Engineer: The target is a phage transcriptional regulator, or possibly one domain of it, with this sequence: MNPIEIAIQAVGGRATAAKICGRSRVAIHKWIQNGCLPRTEYTGKTNYSRKLAEHSNGKLLEEWLLREANPDRELTRTPQHSNEDISKKCSSLEGKNHE

The starting design is a 94-residue minibinder: QFYKNFHLSPRQIRRLRRLVRRAKRRARRKGRSIKNIDDLEILIAQLASSKSPKEFLRLVRNMKRVARKAKDLDYKAFISILDEAIEAAKKNNQ

A model of the two together, with the target as the first chain:
Amino acid sequence: MNPIEIAIQAVGGRATAAKICGRSRVAIHKWIQNGCLPRTEYTGKTNYSRKLAEHSNGKLLEEWLLREANPDRELTRTPQHSNEDISKKCSSLEGKNHE
Amino acid sequence: QFYKNFHLSPRQIRRLRRLVRRAKRRARRKGRSIKNIDDLEILIAQLASSKSPKEFLRLVRNMKRVARKAKDLDYKAFISILDEAIEAAKKNNQ
């Protein structure tokens, strides 16, 4: 279960997470598939991790989610696939998730 | 450098998850809420990938608080596993 799935479960499901974040269910689905938050979260433009943690009734730590859902998080754990491919994929979805 | 590992072993994670699974079955048989048990699953998942002592201790504190409310959980067994991990972390920190 990736860190996005953990966060979604902590707030009660995809529809609830979408409402909390002010995003479409399609955007939430893309976060789940990539296991990362959009790049805007790491530039400080958005605060999805804080919103999710606040609505989790203390079950989800914001700092944990930010670290584990970072698209540039430790890429050396993906030996057969280029870490660049994974990072590039997450970066692509960050742009789409913002619209 | 004193504090190299703030994680539960895979065996300890399996033991916590087994206790939670058994508690869930008991609650369902008795028609009781599984909310606190589901909360423990979420906390265990975060603890399994915790990277810092501060984060580890916060998660353990939250797990103890939630476990206290989970009527169908074997509380003593659950807390014993957490205390084992805390004691090991303290020893490695010395």

Where does it sit?

Analyst: Its second and third helices cover a site formed by the target's Ile6, Gln9 and Ala10 and the loop and helix running from Lys59 to Arg67. All structures and binding outcomes here are computed predictions, not measurements.

Engineer: What does E41A do? The binder's Glu41, in helix 2, grazes the target's Gln9.

Analyst: Predicted affinity holds steady. Ala41 has no lasting contact, so that touch probably matters little. The starting design remains the current lead.

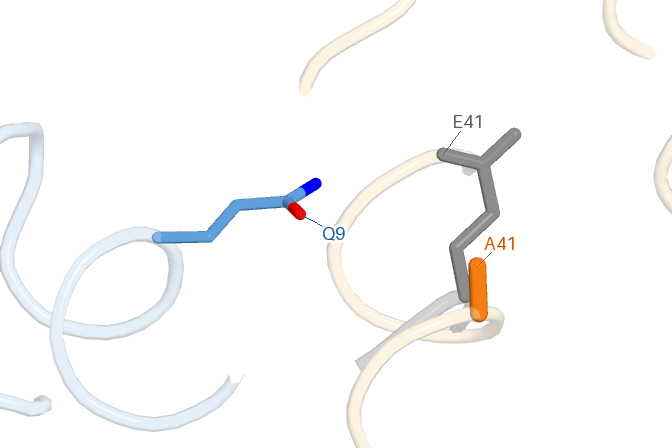
E41A beside the target's Gln9, with the old side chain gray, the new one orange and target residues blue. Dashes in these pictures mark polar contacts in a single prediction; the text follows the consensus of the predictions, so the two can differ.

Engineer: And N36D? Our Asn36, also in helix 2, has no regular contact with the target.

Analyst: Computed binding is about the same. The new negative charge finds no partner either.

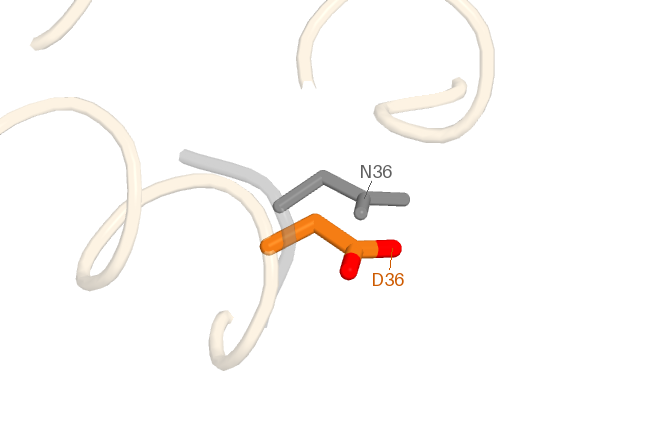
N36D, with no target residue close enough to draw.

Engineer: K51R alters a binder loop lysine that rests against the target's Arg67, near Arg77.

Analyst: The modelled interaction is essentially unchanged. Arg51 leans on both arginines and forms a salt bridge with the target's Glu68, but nearby positive charge from Arg67, Arg73 and Arg77 may cancel the benefit.

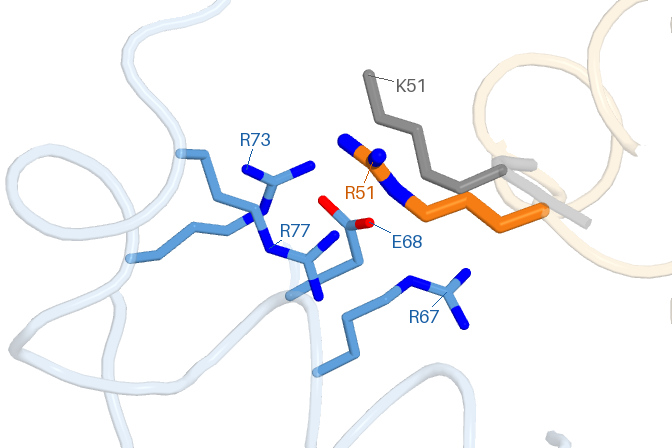
K51R among the target's Arg67, Glu68, Arg73 and Arg77.

Engineer: What about A70S, at a binder loop alanine clear of the target?

Analyst: Predicted affinity stays level. Ser70 is also out of contact. A salt bridge appears between the binder's Arg58 and the target's Glu63, without evident gain.

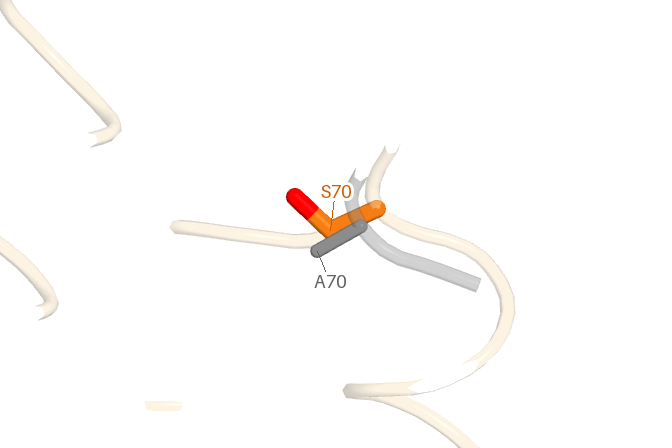
A70S, with no target residue within drawing range.

Engineer: In binder helix 3, Asn62 brushes the target's Gly58 and Leu61. How does N62S fare?

Analyst: This design is predicted to bind more tightly and becomes the current lead. Ser62 hydrogen-bonds to the backbone of Gly58. The shorter side chain probably places its hydroxyl where the target's loop can use it.

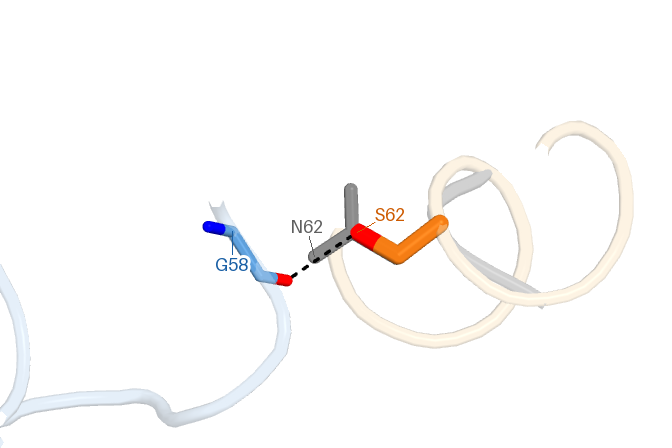
N62S by the target's Gly58, with the old binder laid onto the new pose.

Engineer: Take Q46F, in helix 2. Our Gln46 hydrogen-bonds to the backbone of the target's Lys59 and Leu61, lies against Leu60 and Trp64, and bonds to Trp64 through its own backbone.

Analyst: Computed binding goes down sharply, and the binder cannot be placed reliably. A phenyl ring cannot replace the amide's hydrogen bonds, and its bulk may also crowd the site.

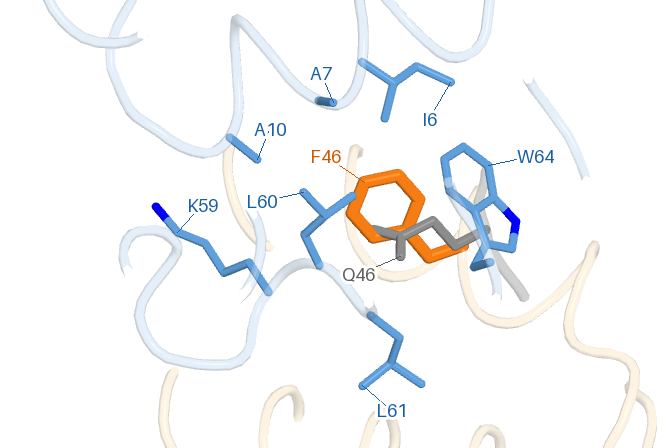
Q46F with the target's Ile6, Ala7, Ala10, Lys59, Leu60, Leu61 and Trp64.

Engineer: Our Asp39, in the same helix, sits against the target's Lys59 in a salt bridge. What happens with D39A?

Analyst: The modelled interaction gets weaker. Ala39 still touches Lys59, the binder's Ile42 now does too, and its Lys35 is no longer near that like charge. Apparently none of this makes up for the lost charge pair.

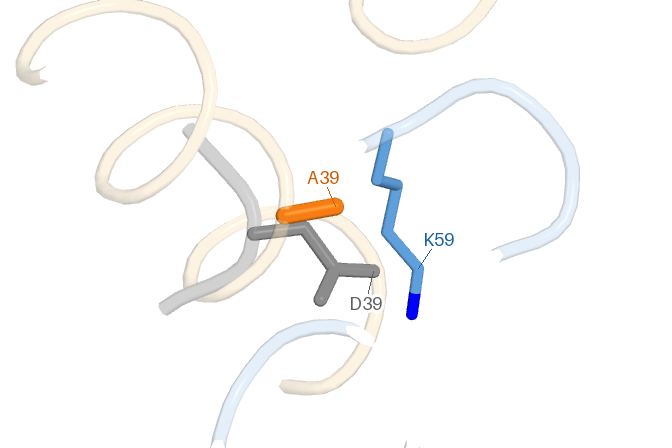
D39A next to the target's Lys59.

Engineer: And S49L? Our Ser49, late in helix 2, hydrogen-bonds to the target's Trp64 and, through its backbone, to Arg67.

Analyst: Predicted affinity falls steeply. Leu49 lies against Trp64, but both hydrogen bonds are gone. The spot seems suited to a small polar group, and hydrophobic bulk is a poor exchange.

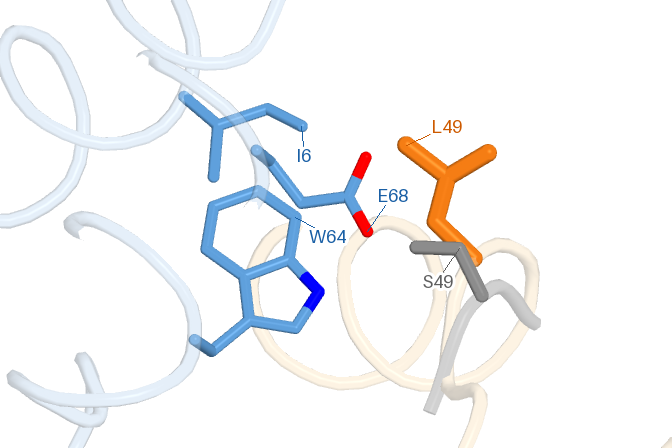
S49L with the target's Ile6, Trp64 and Glu68.

Engineer: R18K changes an arginine in binder helix 1 that has no stable target contact.

Analyst: Computed binding hardly moves. Lysine keeps the charge and likewise stays off the interface.

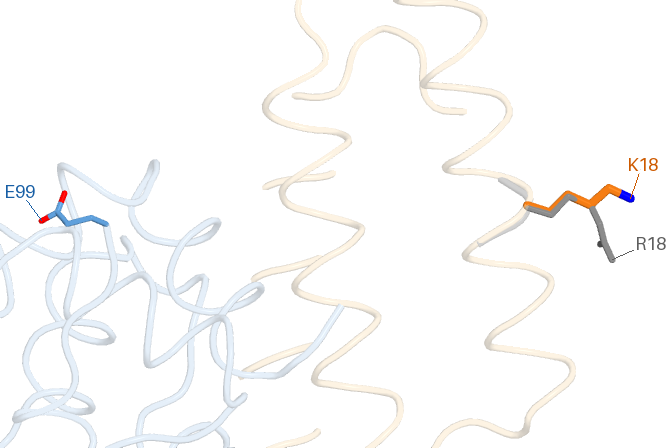
R18K with the target's Glu99.

Engineer: In the current lead, helix 3's Glu55 forms a salt bridge with the target's Arg67 and touches Leu61 and the like-charged Glu63. What does E55R give?

Analyst: The design is predicted to bind much more weakly, with no trustworthy placement on the target. Reversing the charge probably turns attraction to Arg67 into repulsion.

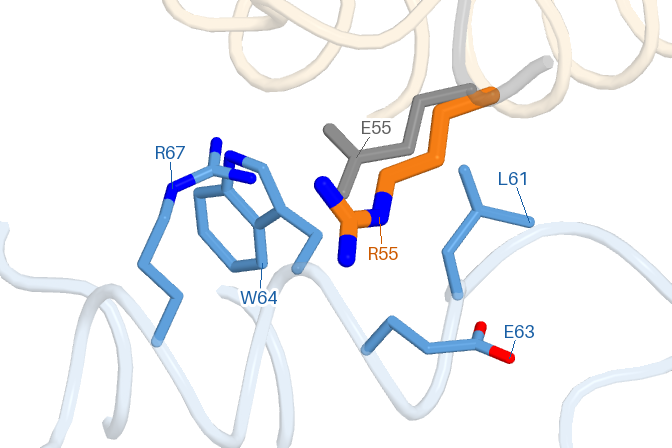
E55R with the target's Leu61, Glu63, Trp64 and Arg67.

Engineer: And E55D, shortening that same partner of Arg67?

Analyst: Computed binding goes down a long way. Asp55 keeps the salt bridge and the Leu61 contact, but no longer rests on Glu63, while Arg67 loses its contacts with the binder's Ser49 backbone and Lys51. Charge alone seems insufficient: glutamate's reach may hold Arg67 where those neighbors can meet it.

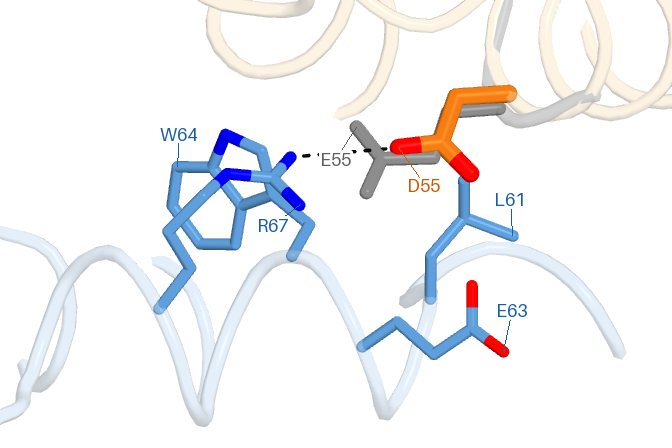
E55D with the target's Leu61, Glu63, Trp64 and Arg67.

Engineer: Our Leu59, in helix 3, nestles against the target's Leu61. How about L59A?

Analyst: It is predicted to diminish binding greatly, leaving the arrangement of the complex uncertain. A methyl group is probably too small to maintain the hydrophobic contact between the leucines.

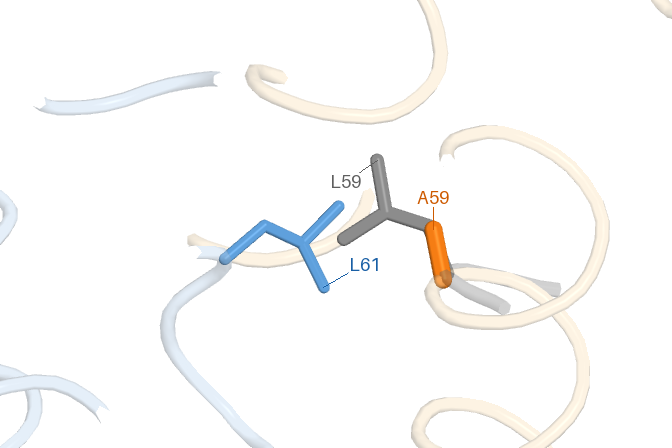
L59A opposite the target's Leu61.

Engineer: I42M replaces the helix 2 isoleucine lying on the target's Gln9 and Ala10.

Analyst: The modelled interaction gets much weaker. Met42 keeps those contacts and also reaches Ile6 and Lys59, so the contacts don't explain the loss. Isoleucine's compact, branched shape may fit better than a long, flexible chain.

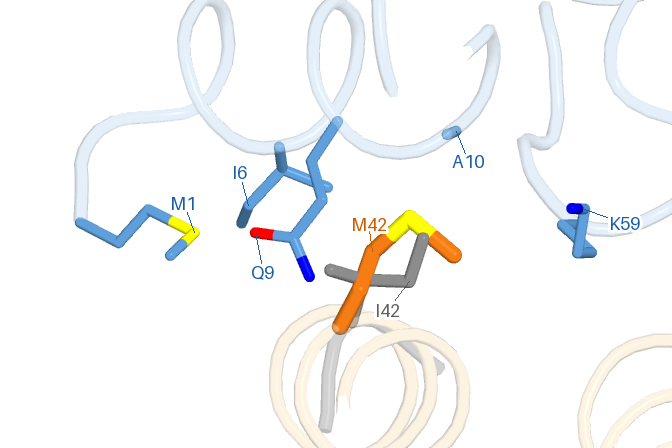
I42M with the target's Met1, Ile6, Gln9, Ala10 and Lys59.

Engineer: What about K91R, at a lysine in binder helix 4 that doesn't engage the target?

Analyst: There is no real shift in predicted affinity. Arg91 preserves the charge and makes no lasting contact.

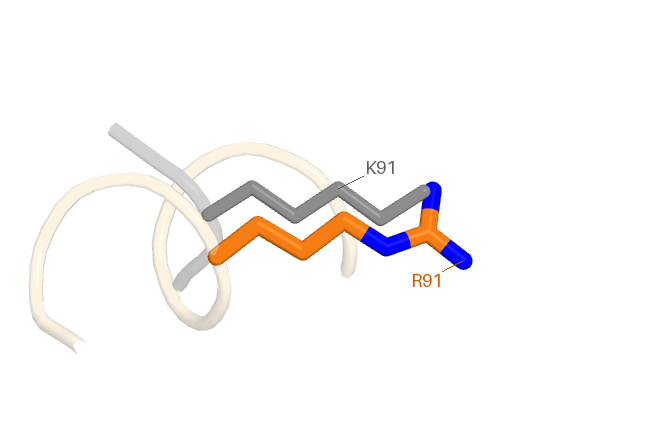
K91R, with the old binder laid onto the new pose and no target residue near enough to draw.

Engineer: Back at our Glu55, which touches the target's Leu61 and Glu63 and pairs with Arg67, what does E55K do?

Analyst: Predicted affinity falls heavily, and no dependable binding position emerges. Together with the arginine and aspartate results, this suggests the position needs both negative charge and sufficient length.

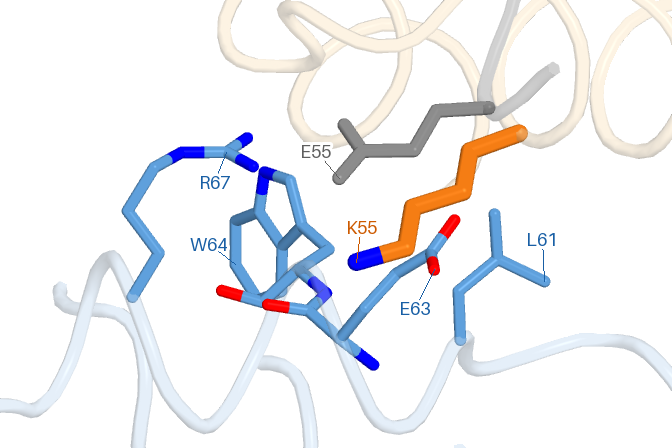
E55K laid onto the earlier design's pose, with the target's Leu61, Glu63, Trp64 and Arg67.

Engineer: And R14Y? Our Arg14, in helix 1, has no consistent target contact.

Analyst: This design is predicted to bind far more weakly, and its placement is doubtful. The contacts offer no explanation. An effect on the binder's own fold is possible, but that is conjecture.

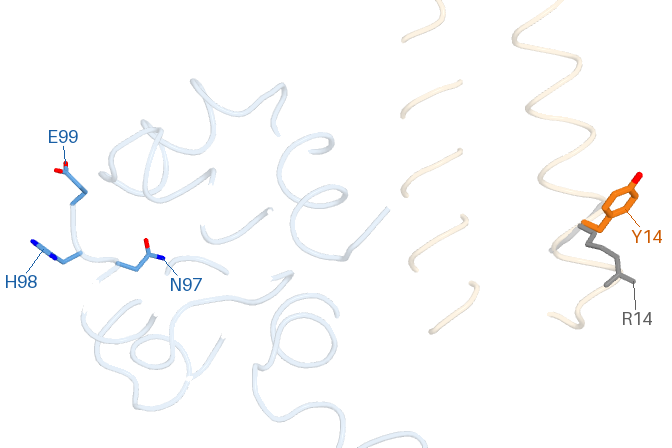
R14Y with the target's Asn97, His98 and Glu99.

Engineer: L59T puts threonine where our leucine meets the target's Leu61.

Analyst: Computed binding goes down markedly. Thr59 only skims Leu61, the binder's Gln46 loses its backbone bond to Trp64, and Lys51 comes near the target's like-charged Arg73. Like alanine, threonine probably offers too little hydrophobic surface.

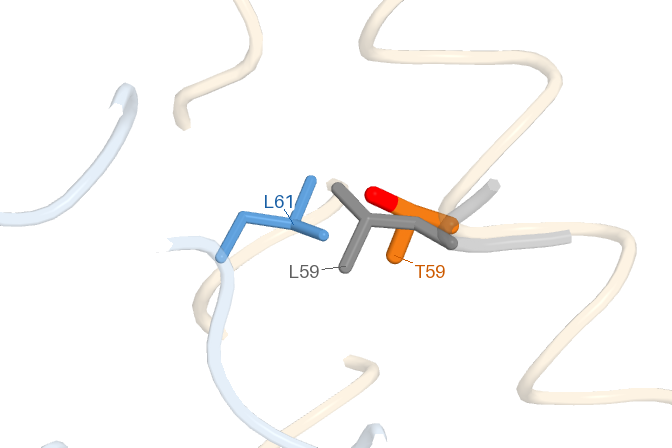
L59T opposite the target's Leu61.

Engineer: Our loop residue Ser50 lightly touches the target's Arg67. What comes of S50A?

Analyst: The substitution is predicted to boost binding, making this the current lead. Ala50 touches Arg67 just as lightly, so the contacts don't account for the gain. Alanine might favor a useful backbone shape at the end of helix 2.

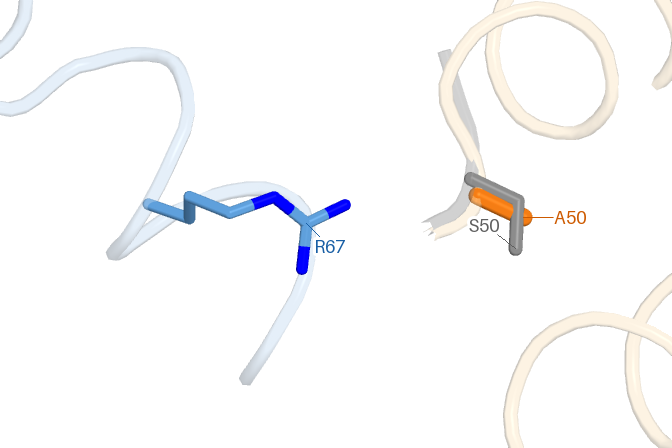
S50A near the target's Arg67.

Engineer: Which design is best overall?

Analyst: The one carrying N62S+S50A, the only substitutions kept. Its predicted affinity is far above the starting design's, and its interface is modelled with confidence. Its sequence is: QFYKNFHLSPRQIRRLRRLVRRAKRRARRKGRSIKNIDDLEILIAQLASAKSPKEFLRLVRSMKRVARKAKDLDYKAFISILDEAIEAAKKNNQ

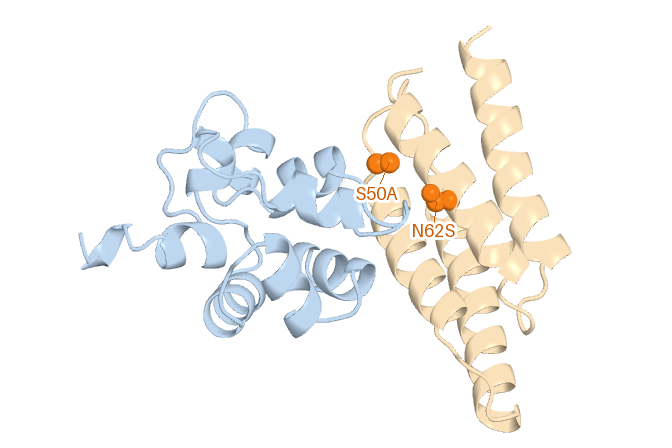
The whole final complex, with the target pale blue, the binder pale orange and the side chains that differ from the start as orange spheres.

Engineer: So what does this target want from a binder?

Analyst: The predictions favor closely fitted side chains on helices 2 and 3. On helix 2, that means an acid at 39 for the target's Lys59, a compact isoleucine at 42 over Gln9 and Ala10, glutamine's amide at 46 for the backbone of Lys59 and Leu61, and a small hydroxyl at 49 for Trp64. Alanine is preferred to serine just beyond, at 50. On helix 3, they favor glutamate at 55 for Arg67, a full-sized hydrophobic residue at 59 against Leu61, and serine at 62 for the Gly58 backbone.

They argue against bulky hydrophobic replacements at 46 and 49, methionine at 42, removing the charge at 39, shortening or reversing the charge of 55, and shrinking 59. Mild substitutions away from the interface are largely neutral, but tyrosine at 14 is one to avoid, even though the arginine it replaces has no steady hold on the target.